# Substitutions in an antibody Fv against an HK97 gp10 family phage protein

The starting design is an antibody Fv, modelled with both chains resting against its target, an HK97 gp10 family phage protein.

Target: MAKLSVSGIDDLMLSLEEIASIPDDVAAAMLDAEAQVVEEYQLGSAATMLKGPYSTGQTALSIRRGKMKKGRDGARMVYVSPTGTNDRGVRNAEVAFINEYGIPKSKGRQARPGRQFIRIANEKAADPAVAEAEKIYDEFLKSKNL

Starting design: VH: QVQLQESGPGLVKPSETLSLTCTVSGFSVSSSTLHWVRQAPGKGLEWLGVIRFGGLSIYNTPFTSRLTISVDTSKNQFSLKLSSVTAADTAVYYCAREYDSGFDHWGQGTLVTVSS VL: EIVLTQSPDFQSVTPKEKVTITCRASQSVLDFLHWYQQKPDQSPKLLIKNADVLQSGIPSRFSGSGSGTDFTLTINSLEAEDAATYYCQQTYDSRLTFGQGTKLEIK

Co-folded model of the target and the binder:
Amino acid sequence: MAKLSVSGIDDLMLSLEEIASIPDDVAAAMLDAEAQVVEEYQLGSAATMLKGPYSTGQTALSIRRGKMKKGRDGARMVYVSPTGTNDRGVRNAEVAFINEYGIPKSKGRQARPGRQFIRIANEKAADPAVAEAEKIYDEFLKSKNL
Amino acid sequence: QVQLQESGPGLVKPSETLSLTCTVSGFSVSSSTLHWVRQAPGKGLEWLGVIRFGGLSIYNTPFTSRLTISVDTSKNQFSLKLSSVTAADTAVYYCAREYDSGFDHWGQGTLVTVSS
Amino acid sequence: EIVLTQSPDFQSVTPKEKVTITCRASQSVLDFLHWYQQKPDQSPKLLIKNADVLQSGIPSRFSGSGSGTDFTLTINSLEAEDAATYYCQQTYDSRLTFGQGTKLEIK
């Protein structure tokens, strides 16, 4: 069964826990289905929560899912992340990081609290994402007469 | 079944505003990522801009002062307005849907000629 | 702006031969590179998404490879219906770009 996981500050990734029992084409379809749900929730969260005088919507529009990749241990994973740079030449992943975690207080500057828009989106996406992956896994099992 | 269809005048005078509409069926404009792309005769594809989820838009740099992309959710349409046109804006104009990064469905295209 | 440069601009090819078209990005686009086929007087058609994901309904003779800055579209045994112009496209950056196109003709 696939599980959602989050790693890294600039990128979010999903991975399958069981490598040997699921063919790569089925695993790719399962991960893509999970990532599609996560992508939709993150985009919606960003579009709602990252409004302000400096927001251009470019961070929300930059959230994309990739294709399945294999790591060194054979783990199969898909990344969901902000991509590219905005009109100010700043990476969209850096803008997302600042909005997710905020900026701590420093001399001459007020603290800016994190908005946790990715965390909130991932929490809401978890059950729907697994449900979509399970539909694909169930179809695979039926094709094997199980 | 997903379909997109461009409509609008085929002839526009220089300095006027080119206005096109894309009518969409099989999905909602308010939950979609939608693009305008053009192709001058004998030339390649040129991306003009995107509107996402009925309101978030980005325009290609040369067009930021002249281009507006908007949505009419009640008609399930999105549209393009390009002001101050010249002969260089003569092209086939396509609307397209982006799904999972790829442009998986395109309209048939409509030729717009800018001429006196 | 990320510039995509295709090679060659034009190629005349004998049927059943292998055809390779390349696309080079001016900076990394990771795997967010897509391939389209456009026949005369038709809209573009998505062939390959994310460098190497063949789209439903596209013949298995088409394949894609690459990541980062260097990408390849391969037609393993060219058929007459494959005469078209081929475009690469990146969606990594906020401003999307297309390559200039590669026109294939059948000898």
């Amino acid at each position: 069964m696939a599980k959602l996981s989050v790693s890294g500050i600039d990128d979010l990734m999903l991975s399958l826990e069981e490598i040997a029992s699921i063919p790569d084409d089925v695993a790719a379809a399962m991960l893509d289905a999970e990532a599609q749900v996560v992508e939709e929730y993150q985009l919606g969260s960003a579009a709602t929560m990252l409004k302000g005088p400096y927001s251009t919507g470019q961070t929300a529009l930059s959230i994309r899912r990739g294709k399945m990749k294999k790591g060194r241990d054979g783990a199969r994973m898909v990344y969901v992340s902000p991509t590219g740079t905005n009109d100010r030449g700043v990476r969209n992943a850096e803008v997302a990081f600042i909005n997710e975690y905020g900026i701590p207080k420093s001399k001459g500057r007020q603290a800016r609290p994190g908005r946790q828009f990715i965390r909130i989106a991932n929490e809401k996406a978890a059950d729907p994402a697994v449900a979509e992956a399970e539909k694909i896994y169930d179809e695979f099992l039926k094709s094997k007469n199980l | 079944q997903v379909q997109l269809q461009e409509s609008g005048p085929g002839l526009v005078k220089p300095s006027e505003t080119l206005s096109l509409t894309c009518t969409v069926s099989g999905f909602s404009v308010s939950s979609s990522t939608l693009h305008w792309v053009r192709q001058a005769p004998g030339k390649g594809l040129e991306w003009l801009g995107v509107i996402r989820f009925g309101g978030l838009s980005i325009y290609n740099t040369p067009f930021t002062s002249r281009l507006t992309i908007s949505v009419d959710t009640s008609k399930n349409q999105f549209s393009l307005k390009l002001s101050s046109v010249t002969a260089a804006d003569t092209a086939v104009y396509y609307c397209a849907r982006e799904y999972d990064s790829g442009f998986d469905h395109w309209g048939q295209g409509t030729l717009v000629t800018v001429s006196s | 702006e990320i510039v995509l440069t295709q090679s060659p601009d034009f190629q005349s090819v004998t049927p059943k031969e292998k055809v390779t078209i390349t696309c080079r990005a001016s900076q990394s686009v990771l795997d967010f590179l897509h391939w389209y086929q456009q026949k005369p007087d038709q809209s573009p058609k998505l062939l390959i998404k994310n460098a190497d994901v063949l789209q439903s309904g596209i013949p298995s003779r088409f394949s894609g490879s690459g990541s980062g800055t260097d990408f390849t579209l391969t037609i393993n045994s060219l058929e007459a219906e494959d005469a078209a112009t081929y475009y690469c496209q990146q969606t990594y950056d906020s401003r999307l770009t297309f390559g200039q196109g590669t026109k294939l003709e059948i000898k």

Numbering runs sequentially along each chain, and binder residues are marked heavy or light. CDR-H2 lies against a helical patch around target L43, A47, Q58 and L61. CDR-H3 meets the basic strand residues R64 and R65 of the target, while the light chain reaches target loops at K67 and T83 to D87. All structures and binding effects here are computed predictions, presumably reasonable but not measured.

## Step 1

What happens with heavy R52->P and I58->N in CDR-H2, plus light S94->Q in CDR-L3?

Computed binding goes down sharply. Heavy R52 and I58 originally lie against target L61, and light S94 hydrogen-bonds to the backbone of target T85. The variant cannot be placed reliably, so its contacts are unknown. Proline may distort the loop, but no single substitution can be blamed.

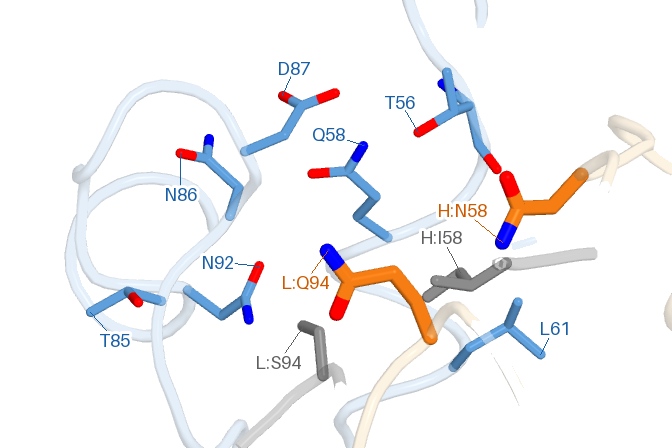
Light S94->Q and heavy I58->N near target Q58, L61 and T85, with old side chains gray, new ones orange and target residues blue. Throughout, dashed lines are the polar contacts of just the one model drawn; a bond that most other predictions lack is treated as absent in the text.

## Step 2

How does heavy L56->I in CDR-H2 fare?

Computed binding goes down. Isoleucine keeps leucine's contacts with target A47 and L61 and adds G57, so lost contacts do not explain the result. Branching nearer the backbone may suit this helical surface less well.

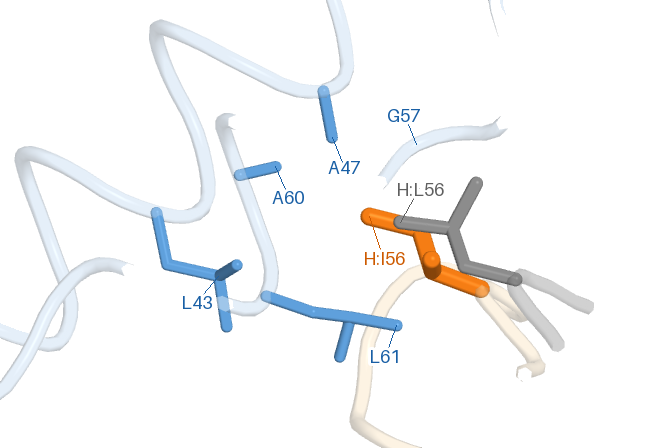
Heavy L56->I beside target A47, G57 and L61.

## Step 3

What does heavy F53->S in CDR-H2 do?

Computed binding goes up, and this variant replaces the start as the baseline for further substitutions. Phenylalanine rests on target L43, whereas serine has no lasting contact. Elsewhere, light D31 and N50 gain polar bonds to target K67, while light F32 leaves target G66 and light R95 loses its salt bridge to target D87. Removing the ring may let the Fv settle differently.

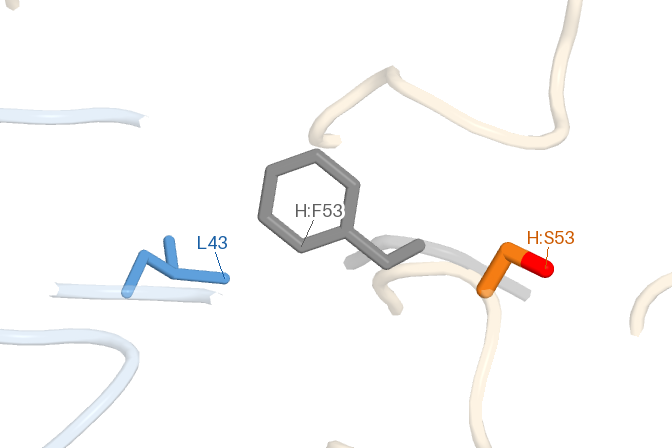
Heavy F53->S beside target L43.

## Step 4

What follows from pairing heavy Y99->E in CDR-H3 with light L30->E in CDR-L1?

The pair sends computed binding up and joins the baseline. The tyrosine leans on and hydrogen-bonds to target Q36, which glutamate only grazes. Light position 30 has no stable contact before or after, and heavy L56 gains target A60. These contacts do not clearly explain the gain or show which substitution supplies it.

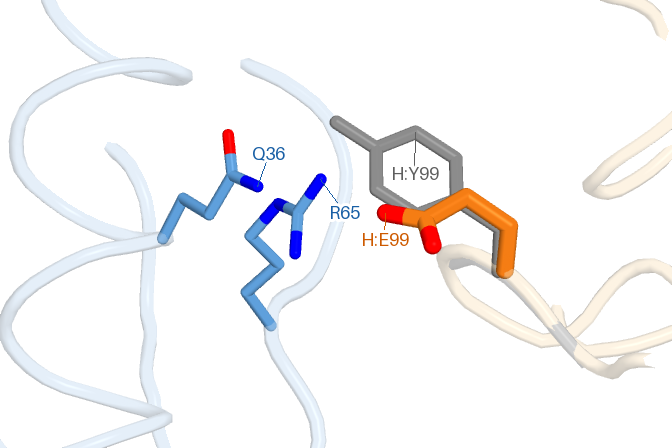
Heavy Y99->E near target Q36 and R65.

## Step 5

How do light Y92->T and D93->Y in CDR-L3 affect the design?

They take computed binding down. Threonine keeps the backbone hydrogen bond to target T83 but loses the packing on T83 and G84 and the backbone bond to G84. At light 93, tyrosine trades a hydrogen bond to target T85 for packing, and neighbouring light S94 loses bonds to target T85 and N92. This polar network probably matters more than the salt bridge that light R95 regains with target D87.

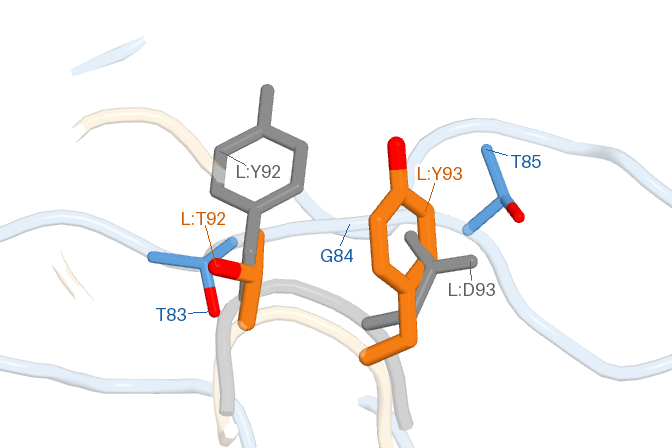
Light Y92->T and D93->Y against target T83, G84 and T85.

## Step 6

What comes of heavy G54->R in CDR-H2 with light Q55->E in CDR-L2?

Computed binding holds about level, and the baseline stays. Where glycine makes no lasting contact, arginine forms a salt bridge with target E40 and lies against G44 and A47. Heavy R52 also gains polar bonds, while light 55 remains unengaged. Losses between light S94 and target Q58 and T85, and between heavy L56 and target A60, may offset these gains.

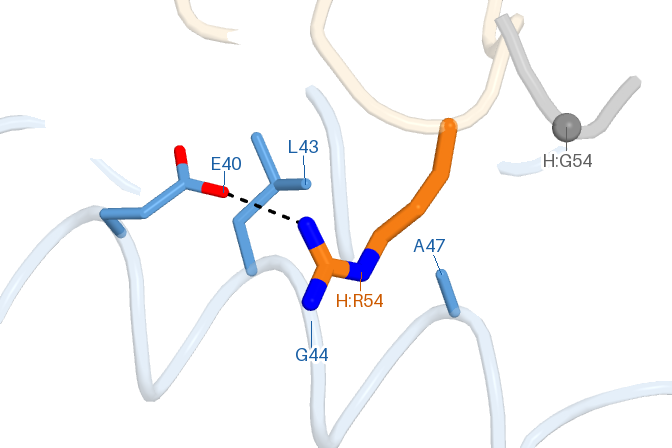
Heavy G54->R near target E40, G44 and A47.

## Step 7

What is the effect of light S94->D in CDR-L3?

Computed binding goes down steeply. Serine touches target Q58, pairs backbone to backbone with T85 and hydrogen-bonds to N92. Aspartate keeps only the last of these, suggesting that a larger, charged group fits poorly between helix and loop.

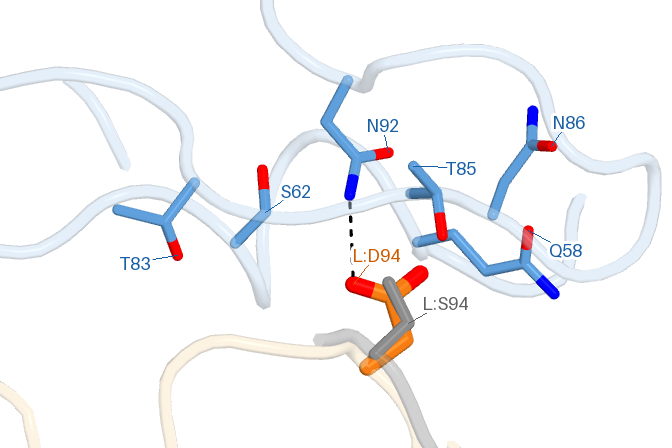
Light S94->D among target Q58, T85 and N92.

## Step 8

How do heavy L56->I and S57->R in CDR-H2 fare with heavy S101->G in CDR-H3?

Together they bring computed binding down. Isoleucine exchanges target A60 for G57, arginine merely brushes target T56, and glycine gives up serine's faint contact with target R64. The isoleucine is a plausible cause given step 2, though the others may contribute.

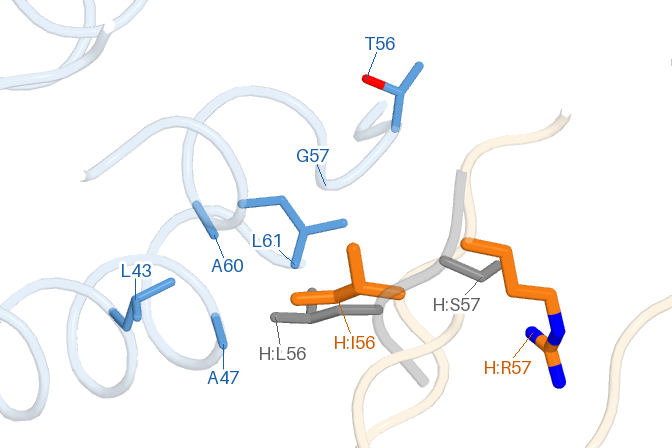
Heavy L56->I and S57->R near target T56, G57, A60 and L61.

## Step 9

What happens when heavy L56->E in CDR-H2 accompanies heavy E99->Y and S101->G in CDR-H3?

Computed binding goes far down. Leucine's packing against target A47, A60 and L61 gives way to glancing contacts with G57 and L61. Tyrosine only skims target Q36, glycine has no stable partner, and heavy D100 stops packing against target R65. A charge on the nonpolar patch is a likely cost, though it is not tested alone.

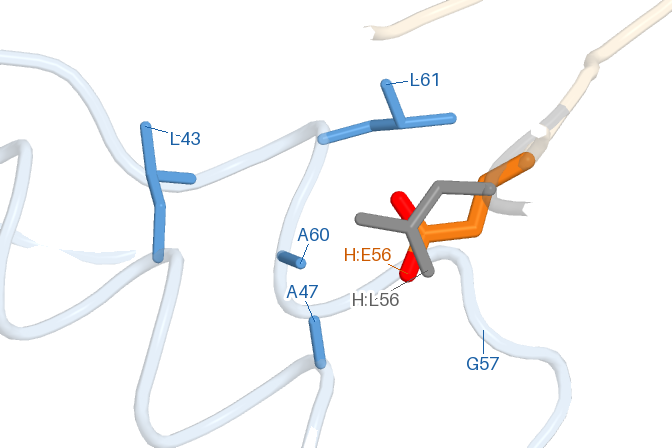
Heavy L56->E beside target A47, A60 and L61.

## Step 10

What results from heavy I58->S in CDR-H2, heavy S101->D in CDR-H3 and light T91->S in CDR-L3?

Computed binding goes up, and all three enter the baseline. Heavy S58 hydrogen-bonds to target Q58 in place of isoleucine's packing on Q58 and L61. Heavy D101 turns a faint contact with target R64 into a salt bridge, and light S91 adds a hydrogen bond to that arginine while keeping its backbone bond. Giving these polar side chains polar partners plausibly helps, although this step cannot divide the credit.

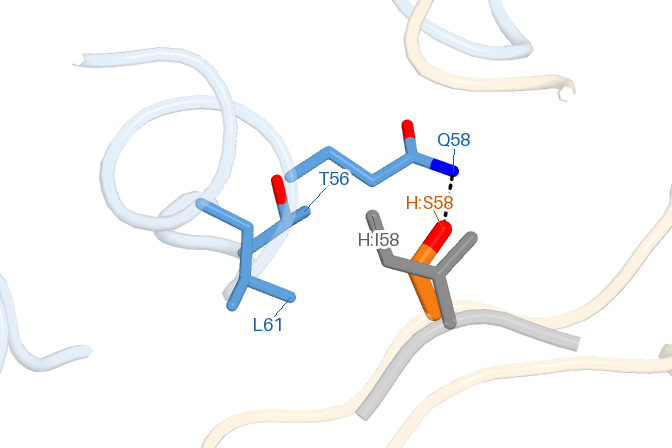
Heavy I58->S beside target Q58 and L61.

## Step 11

Where do heavy G54->R and S58->I in CDR-H2, with heavy E99->Y in CDR-H3, lead?

Computed binding goes down markedly. Arginine lies against target G44 and A47 without the salt bridge of step 6, and tyrosine regains its hydrogen bond to target Q36. Isoleucine replaces the bond to target Q58 with packing, while heavy L56 loses target G57 and A60. The added contacts apparently do not compensate.

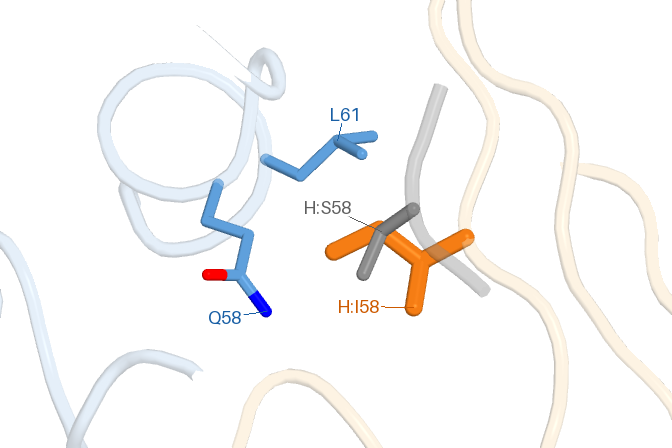
Heavy S58->I next to target Q58 and L61.

## Step 12

What does heavy S58->I do alone?

It drives computed binding far down. Packing against target Q58 and L61 returns, but the hydrogen bond to Q58 disappears and heavy L56 loses target G57. This isolates heavy 58 as important in this baseline, probably because serine bonds to the glutamine while leaving room for the nearby leucine.

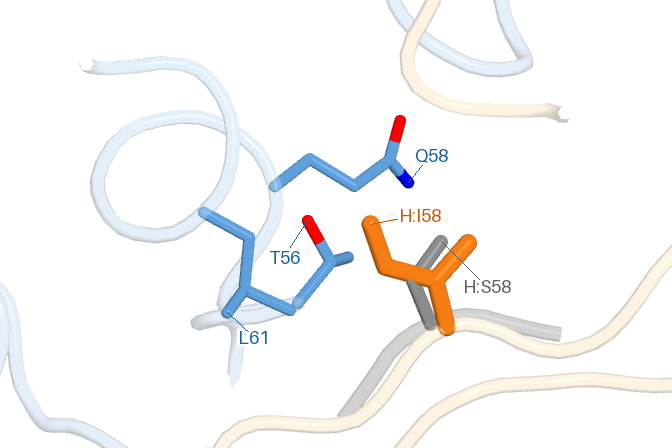
Heavy S58->I with target T56, Q58 and L61.

## Step 13

How does the design respond to heavy S58->I and E99->Y with light S91->T?

Computed binding goes down by a wide margin. Heavy 58 loses its hydrogen bond to target Q58, light 91 keeps only its backbone bond to target R64, and tyrosine hardly reaches target Q36. Heavy L56 also loses target G57 and A60. The isoleucine could account for a large drop by itself, so the other effects remain uncertain.

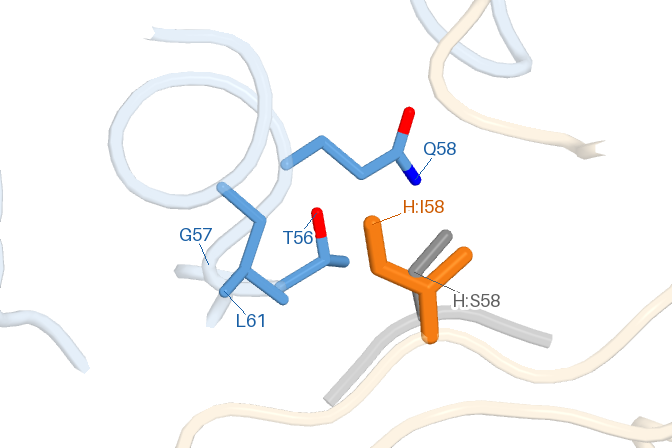
Heavy S58->I near target G57, Q58 and L61.

## Step 14

What about heavy S58->I and E99->Y with light Q55->E?

Computed binding goes down sharply, and no dependable bound arrangement emerges. Of the replaced residues, only heavy S58 has a stable contact in the baseline, so losing its bond to target Q58 is a reasonable suspect.

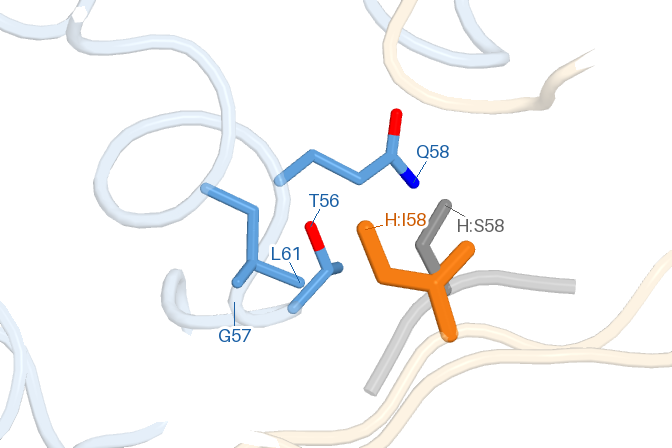
Heavy S58->I alongside target T56, G57, Q58 and L61.

## What this target wants from a binder

The best design is that of step 10, with computed binding far above the start. It carries heavy F53->S, I58->S, Y99->E and S101->D, with light L30->E and T91->S.

Final design: VH: QVQLQESGPGLVKPSETLSLTCTVSGFSVSSSTLHWVRQAPGKGLEWLGVIRSGGLSSYNTPFTSRLTISVDTSKNQFSLKLSSVTAADTAVYYCAREEDDGFDHWGQGTLVTVSS VL: EIVLTQSPDFQSVTPKEKVTITCRASQSVEDFLHWYQQKPDQSPKLLIKNADVLQSGIPSRFSGSGSGTDFTLTINSLEAEDAATYYCQQSYDSRLTFGQGTKLEIK

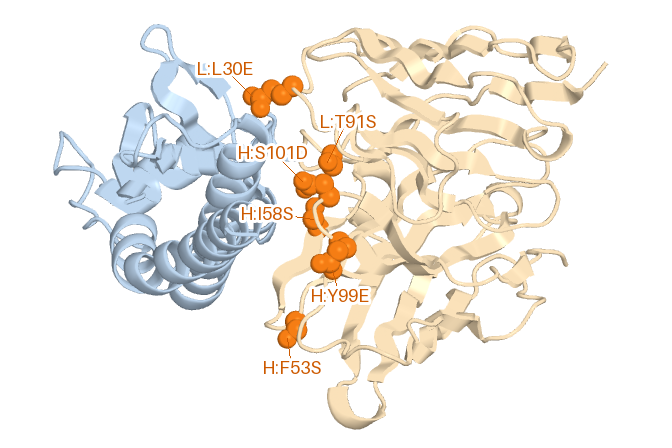
The whole final complex, with the target pale blue, the binder pale orange and side chains that differ from the start as orange spheres.

On the target's helices, the predictions favor leucine at heavy 56 against target A47, G57, A60 and L61, with heavy R52 lying on target L43 and L61. They prefer small serines nearby, one at heavy 58 bonding to target Q58 and one at heavy 53.

Along the target's basic stretch, the favored design offers acidic and polar partners. Heavy D101 and light S91 meet target R64, heavy D100 meets target R65, and light D31, N50 and D52 meet target K67, although none is tested alone. Aromatic light F32 and Y92 cover target T83, while light D93 and the small light S94 hydrogen-bond to the backbone of target T85.

The predictions disfavor isoleucine at heavy 56 or 58, phenylalanine at heavy 53, aspartate at light 94 and probably a charge at heavy 56. Extra contacts alone, such as those of arginine at heavy 54, do not ensure better computed binding.